# Reading the Arg156 Loop: A Helical Minibinder on Dihydromonapterin Reductase

Arg156 of the target stands out at this site: a positive charge on a loop, between Ser155 and the greasy Leu157. A binder here must deal with charge and nonpolar surface side by side. The target is dihydromonapterin reductase from Actinomycetota, shown here as a sequence that may be a single domain.

Target sequence: MYLDAKALTGRTVLLTGASGGIGAVTARALAAADATVIAHYRTQREGAEQAVEDLPEGRKLVLKGDLDTPAAARELWRAALAWDPDVDVVVLNAGVIPDTPFDGPDEVWDAGWQEALQVNVIGTGALMREAARYFVGRGSGTIIVLSSWAAEQGSRLRDLTSYAASKAAVRNLAQTFARNFAREGLRVYVLAPGVVNAGMAIAGQDDAQTRAVADGLAMGRLVEAGEIAALIAFLATDAVPSLSGSTVDVNGASYVR

The binder is a 63-residue minibinder with two helices in the interface.

Starting binder sequence: SREERRMLLEEYEKFLQFLKQQIAFMEANGSDPEEIERYKRFYKRILKQYLEALEEFEEEERR

In the starting model, the binder's Met7, Leu8 and Glu11 meet the target's Arg156, while its Phe15 covers the target's Ile97, Leu157 and Leu160. On helix 2, the binder's Arg45 pairs with the target's Asp99 and Asp159. Structures and binding changes alike are computer predictions, and no experiment has confirmed them. Each mutant below is compared with the parent sequence, meaning the best design up to that point.

## Val195 and the acidic edge

The first mutant carries p.Lys14Val + p.Gln49Arg, one swap on each helix. It ranks about level with the parent sequence, which is kept. Lys14 lies against the target's Val195 and Leu217; valine keeps only Val195. Arg49 replaces a hydrogen bond to the target's Asp159 with salt bridges to Asp103 and Asp159, but it also sits near the target's Arg158. That like charge may offset some of the gain.

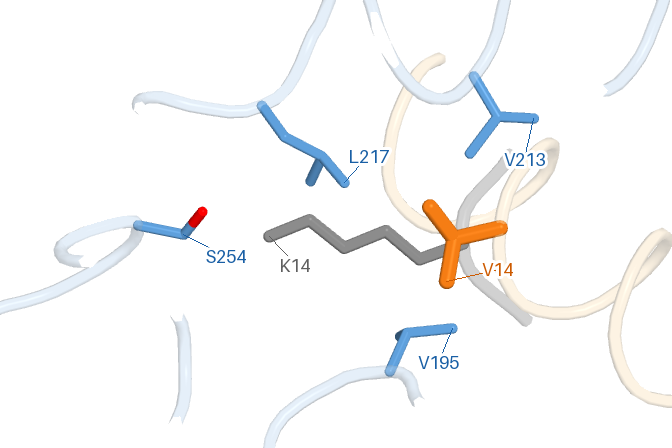
Close-up of p.Lys14Val near the target's Val195, Val213, Leu217 and Ser254, with the old side chain gray, the new one orange and the target's residues blue. Dashes in these pictures mark polar contacts in a single prediction; a bond that most other predictions lack is treated as absent in the text.

Next comes p.Gln17Glu + p.Arg45Leu. This mutant ranks worse, and the parent sequence stays. Gln17, on helix 1, hydrogen-bonds to the target's Thr210 and touches Val213; Arg45, on helix 2, pairs with Asp99 and Asp159 and lies against Pro101. The mutant has no reliably modelled placement, so its new contacts cannot be read. Leucine does remove a charge that suits two aspartates, but the two swaps cannot be separated here.

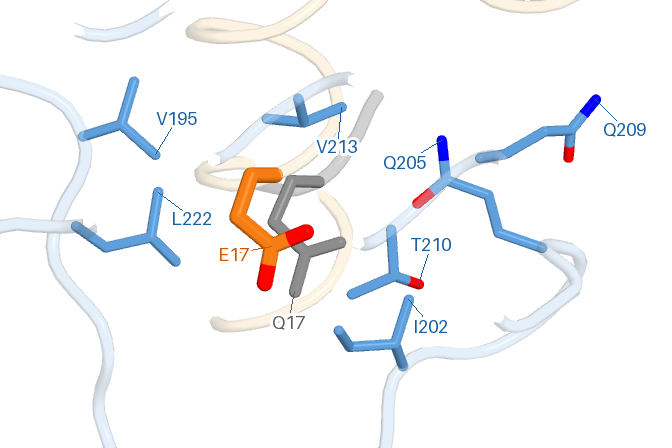
Close-up of p.Gln17Glu with the target's Val195, Ile202, Gln205, Gln209, Thr210, Val213 and Leu222.

## The glycine loop and the Val213 patch

The mutant p.Glu10Gln + p.Phe25Ser changes two helix 1 positions. It ranks better and becomes the parent sequence. Residue 10 makes only slight contact with the target's Gly216 before and after. Phe25 rests on the target's Ser19 and Gly20; the smaller serine touches that loop lightly, while the binder's Asn29 gains a hydrogen bond to the backbone of Ser19. A small polar residue may leave room for that bond, though the gain belongs to the pair.

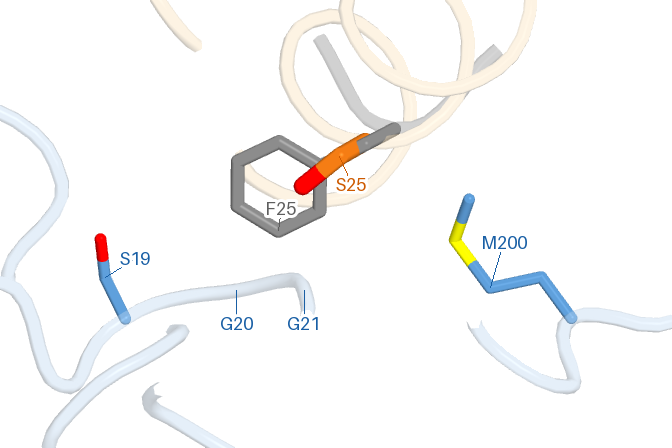
Close-up of p.Phe25Ser beside the target's Ser19, Gly20, Gly21 and Met200.

In the mutant p.Lys14Met + p.Gln17Phe, two polar helix 1 side chains become nonpolar. The pair is predicted to boost binding and is carried forward. Met14 rests on the target's Val195 and Leu217, where lysine had touched Trp149 and Val195. Phe17 gives up a hydrogen bond to Thr210 but now covers Val195, Thr210, Val213 and Leu222. Nonpolar side chains plausibly suit this mostly greasy patch better. Gln10 also gains contact with Gly216, including a hydrogen bond to its backbone, while Asn29 loses its bond to Ser19.

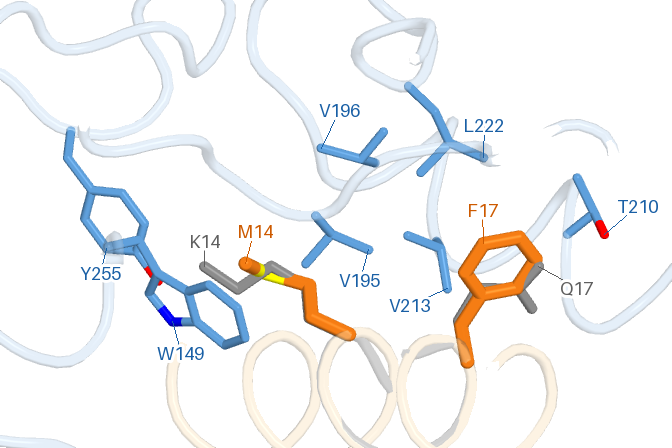
Close-up of p.Lys14Met + p.Gln17Phe with the target's Trp149, Val195, Val196, Thr210, Val213, Leu222 and Tyr255.

## The Arg156–Leu157 loop

The mutant p.Glu11Tyr + p.Phe15Leu + p.Tyr43Thr is expected to reduce affinity, so the parent sequence stands. Glu11 of the binder forms a salt bridge with the target's Arg156 and hydrogen bonds to Ser155 and the backbone of Arg156. Tyr11 keeps contact with Arg156 and Leu157 but loses the charge pairing. Leu15 keeps Leu157 and gives up Ile97 and Leu160. Residue 43, on helix 2, had only a light touch on Gln209. Lost charge pairing and lost nonpolar cover may both contribute.

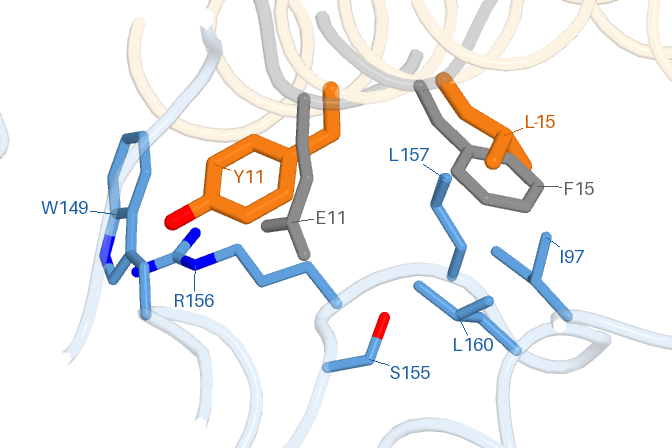
Close-up of p.Glu11Tyr + p.Phe15Leu with the target's Ile97, Trp149, Ser155, Arg156, Leu157 and Leu160.

The same two helix 1 positions change in p.Glu11Pro + p.Phe15Tyr. This mutant ranks far worse and is set aside. Pro11 still touches the target's Arg156 and Leu157 but loses the salt bridge and hydrogen bonds; Tyr15 trades Ile97 for Trp149. The binder's Met7 and Leu8 also lose Arg156. Proline fits poorly inside a helix, which may add to the loss of charge pairing. A new salt bridge from the binder's Arg38 to the target's Glu115 does not make up for it.

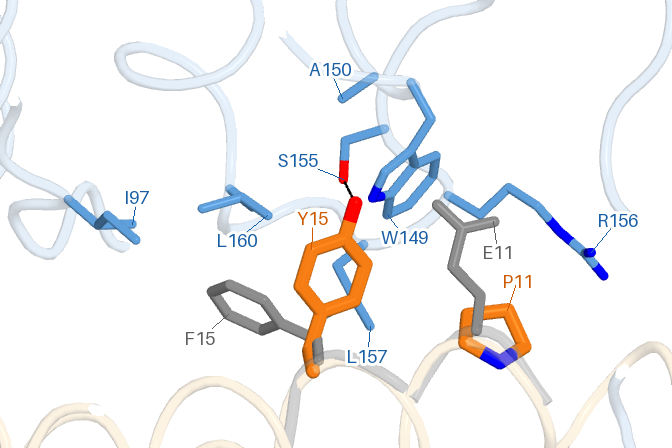
Close-up of p.Glu11Pro + p.Phe15Tyr with the target's Ile97, Trp149, Ala150, Ser155, Arg156, Leu157 and Leu160.

The mutant p.Met7Leu + p.Ser31Gly + p.Ile46Met touches helix 1, the connecting loop and helix 2. It ranks better and becomes the parent sequence. Leu7 keeps Met7's contact with Arg156. Gly31 loses a hydrogen bond to the target's Gln44, while Met46 reaches Leu157, which Ile46 did not. Asn29 also gains contact with Gly47. The extra nonpolar contact at Leu157 is a plausible contributor, but no swap is tested alone.

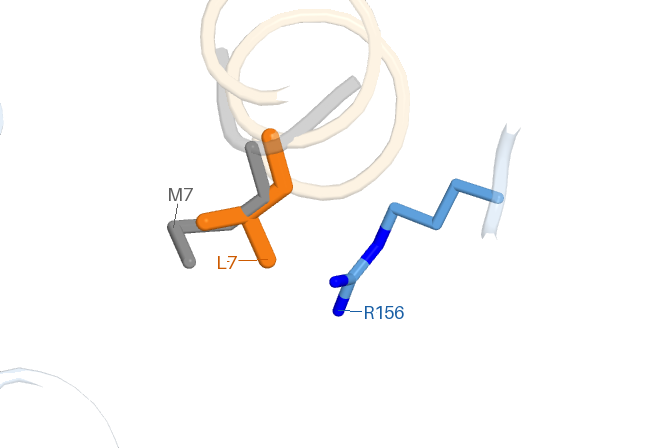
Close-up of p.Met7Leu against the target's Arg156.

## Ala212, Val195 and Trp149

The mutant p.Glu13Arg + p.Phe18Asn + p.Ala28Arg places three polar side chains on helix 1. It is predicted to enhance affinity, and all three swaps are kept. Arg13 settles on the target's Ala212, which Glu13 only grazed. Asn18 gives up Phe18's contact with Ile97 for a light touch on Val195 and Val196, and Arg28 finds no steady partner. Gln10 gains a hydrogen bond to the backbone of Val213, while Tyr39 loses Ile97. These mixed changes do not clearly explain the improvement.

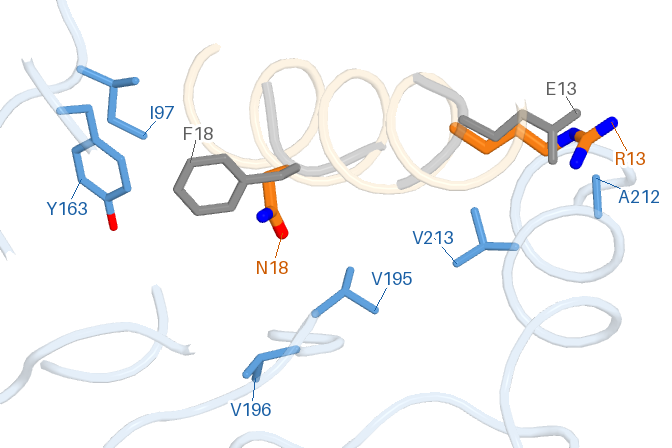
Close-up of p.Glu13Arg + p.Phe18Asn with the target's Ile97, Tyr163, Val195, Val196, Ala212 and Val213.

With p.Met14Lys + p.Met46Arg, position 14 returns to lysine and position 46 gains a charge. The mutant ranks far worse; the parent sequence remains. Lys14 keeps the target's Val195 but loses Trp149. Arg46 exchanges Leu157 for salt bridges with Asp99 and Asp159. Charge replaces nonpolar contact at both positions, a likely cost that the new salt bridges do not appear to repay.

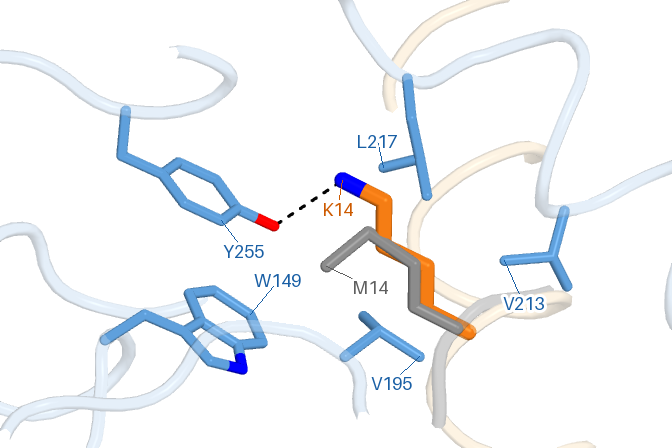
Close-up of p.Met14Lys with the target's Trp149, Val195, Val213, Leu217 and Tyr255.

## Ile202 and the Asp99–Asp159 pair

The mutant p.Ala24Val + p.Glu55Ala ranks about the same, so the parent sequence is retained. Val24, on helix 1, reaches the target's Met200 and Ile202, where Ala24 had no steady contact. Residue 55, on helix 2, has none either way. The added nonpolar contact brings no clear predicted benefit.

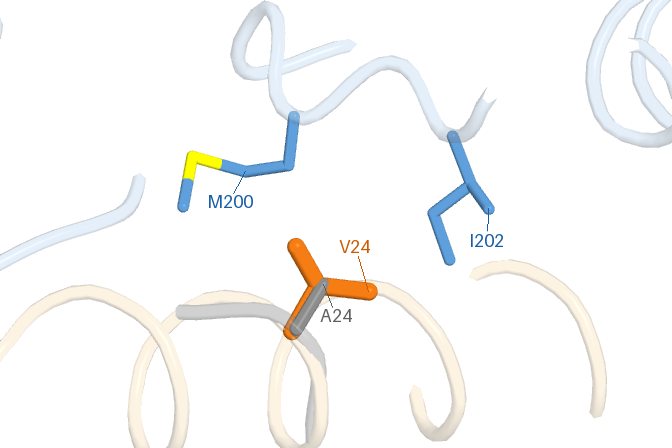
Close-up of p.Ala24Val near the target's Met200 and Ile202.

Valine at 24 returns in p.Ala24Val + p.Arg45Thr. Binding is again predicted to be roughly unchanged, and the parent sequence holds. Val24 touches Ile202. Thr45 loses the salt bridges to the target's Asp99 and Asp159 and the contact with Pro101. Lys20, however, gains a salt bridge with Asp206, and Ser25 a hydrogen bond to Gln44, which may balance the loss.

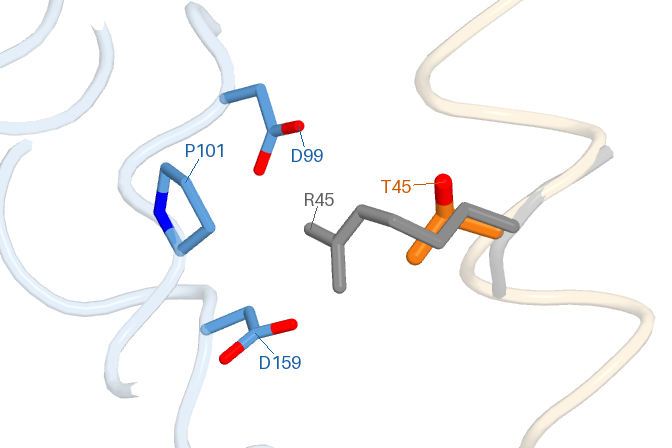
Close-up of p.Arg45Thr with the target's Asp99, Pro101 and Asp159.

## From Arg156 to Pro98

In p.Glu11Arg + p.Arg13Lys + p.Phe15Gln, all three swaps lie on helix 1. The mutant ranks far worse and is not kept. Its placement is not modelled dependably, so only the parent's contacts can be discussed: Glu11 on Arg156 and its neighbours, Arg13 on Ala212, and Phe15 on Ile97, Leu157 and Leu160. Arginine at 11 would set positive charge against the target's Arg156, and glutamine at 15 would put a polar group on greasy surface; both plausibly hurt.

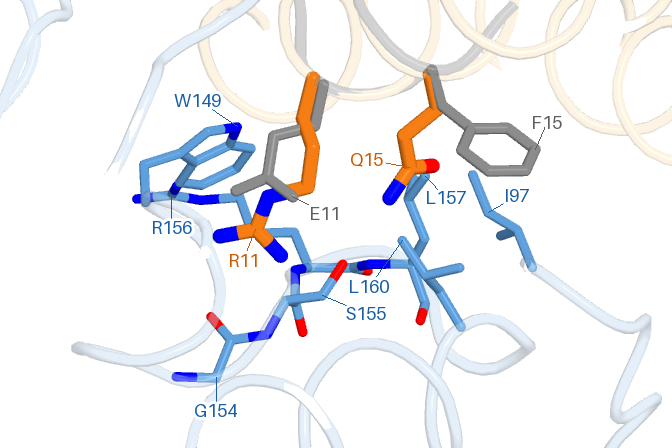
Close-up of p.Glu11Arg + p.Phe15Gln, laid onto the earlier design's pose, with the target's Ile97, Trp149, Gly154, Ser155, Arg156, Leu157 and Leu160.

The mutant p.Tyr12Ile + p.Lys20Pro + p.Phe42Leu is expected to hurt binding badly, and the parent sequence stays. Tyr12 had touched the target's Leu157, Lys20 had hydrogen-bonded to Gln209, and Phe42, on helix 2, had covered Ile97, Pro98 and Asp99. Again there is no trustworthy model of the new contacts. Proline within helix 1 is a reasonable suspect, but nothing isolates it.

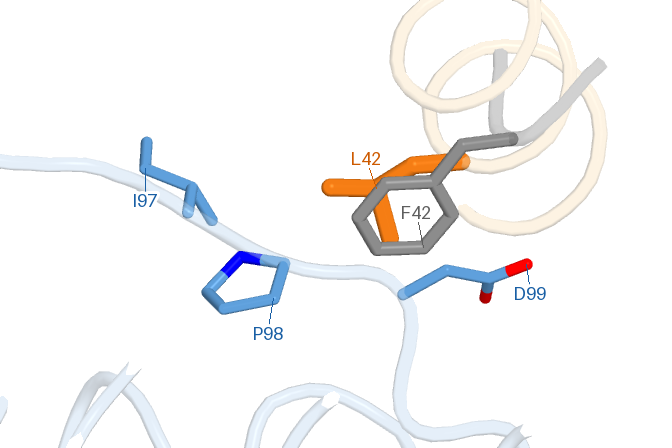
Close-up of p.Phe42Leu with the target's Ile97, Pro98 and Asp99.

Three familiar positions change in p.Phe15Val + p.Phe42Asn + p.Arg45Leu. The mutant ranks level with the parent sequence, which is kept. Val15 still touches Leu157 and Leu160, gaining Trp149 and losing Ile97. Asn42 hydrogen-bonds to the backbone of Ile97 and Pro98, and Leu45 keeps Pro101 and Asp159 without the salt bridges. Elsewhere, Met46 loses Leu157 and Gln49 its bond to Asp159, while Leu19 and Tyr39 gain Ile97. Gains and losses may roughly cancel.

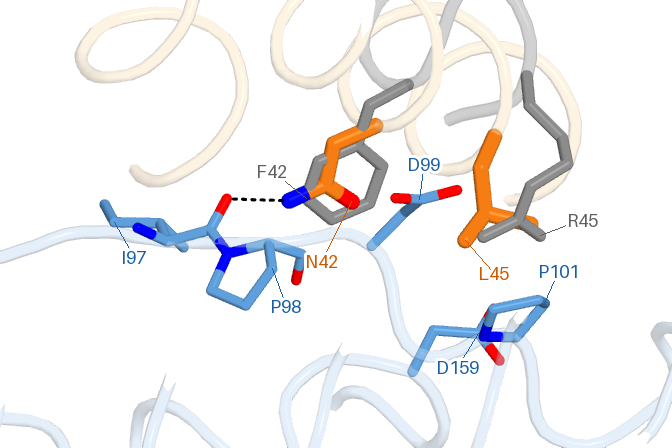
Close-up of p.Phe42Asn + p.Arg45Leu with the target's Ile97, Pro98, Asp99, Pro101 and Asp159.

## The Val196–Ala201 backbone

The mutant p.Gln21Glu + p.Arg28Lys + p.Arg38Glu also ranks about the same, leaving the parent sequence in place. Gln21, on helix 1, hydrogen-bonds to the backbone of the target's Val196 and Ala198; Glu21 shifts to the backbone of Ala198, Met200 and Ala201. Lys28 makes only slight contact with Met200. Glu38 lies near the target's Glu115, an unfavourable like charge, while Lys20 gains a salt bridge with Asp206. These opposing changes may offset one another.

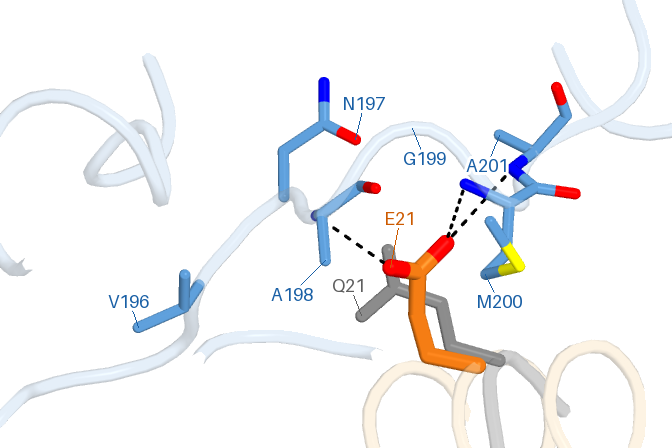
Close-up of p.Gln21Glu with the target's Val196, Asn197, Ala198, Gly199, Met200 and Ala201.

The overall best is therefore the parent sequence established by p.Glu13Arg + p.Phe18Asn + p.Ala28Arg, together with the swaps kept before it. It ranks far better than the starting design, with a confidently predicted interface.

Final binder sequence: SREERRLLLQEYRMFLFNLKQQIASMERNGGDPEEIERYKRFYKRMLKQYLEALEEFEEEERR

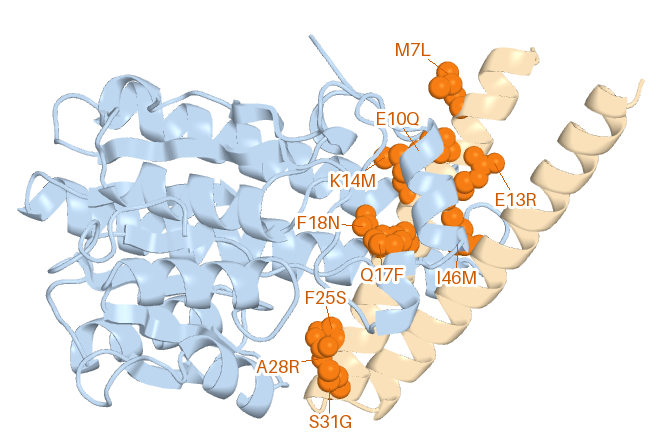
The whole final complex, with the target pale blue, the binder pale orange and the side chains that differ from the start shown as orange spheres.

## What this target wants from a binder

The predictions favor a negative side chain at position 11, facing the target's Arg156. Tyrosine, proline and arginine there all accompany losses, always alongside a change at 15. Position 15 favors a nonpolar residue over Ile97, Leu157 and Leu160: phenylalanine is the retained choice, and valine appears tolerable in one combination.

Nonpolar residues also look suited to positions 14 and 17, near Val195 and Val213. Methionine and phenylalanine arrive there together in a better-ranked mutant, and returning 14 to lysine, alongside a swap at 46, accompanies a large loss. At 46, methionine touching Leu157 looks preferable to arginine, with the same doubt about shared credit.

The acidic edge is less strict. Arg45 pairs well with Asp99 and Asp159 in the model, yet threonine and leucine can be tolerated in some combinations. Position 42 can apparently use either phenylalanine's broad contact or asparagine's hydrogen bonds. At 21, glutamine and glutamate both reach the target's loop backbone.

The changes to avoid are positive charge facing Arg156, polar groups replacing the nonpolar contacts at 14 and 15, and proline within helix 1. Each comes from a combined mutant, so these are cautions drawn from predictions, not settled rules.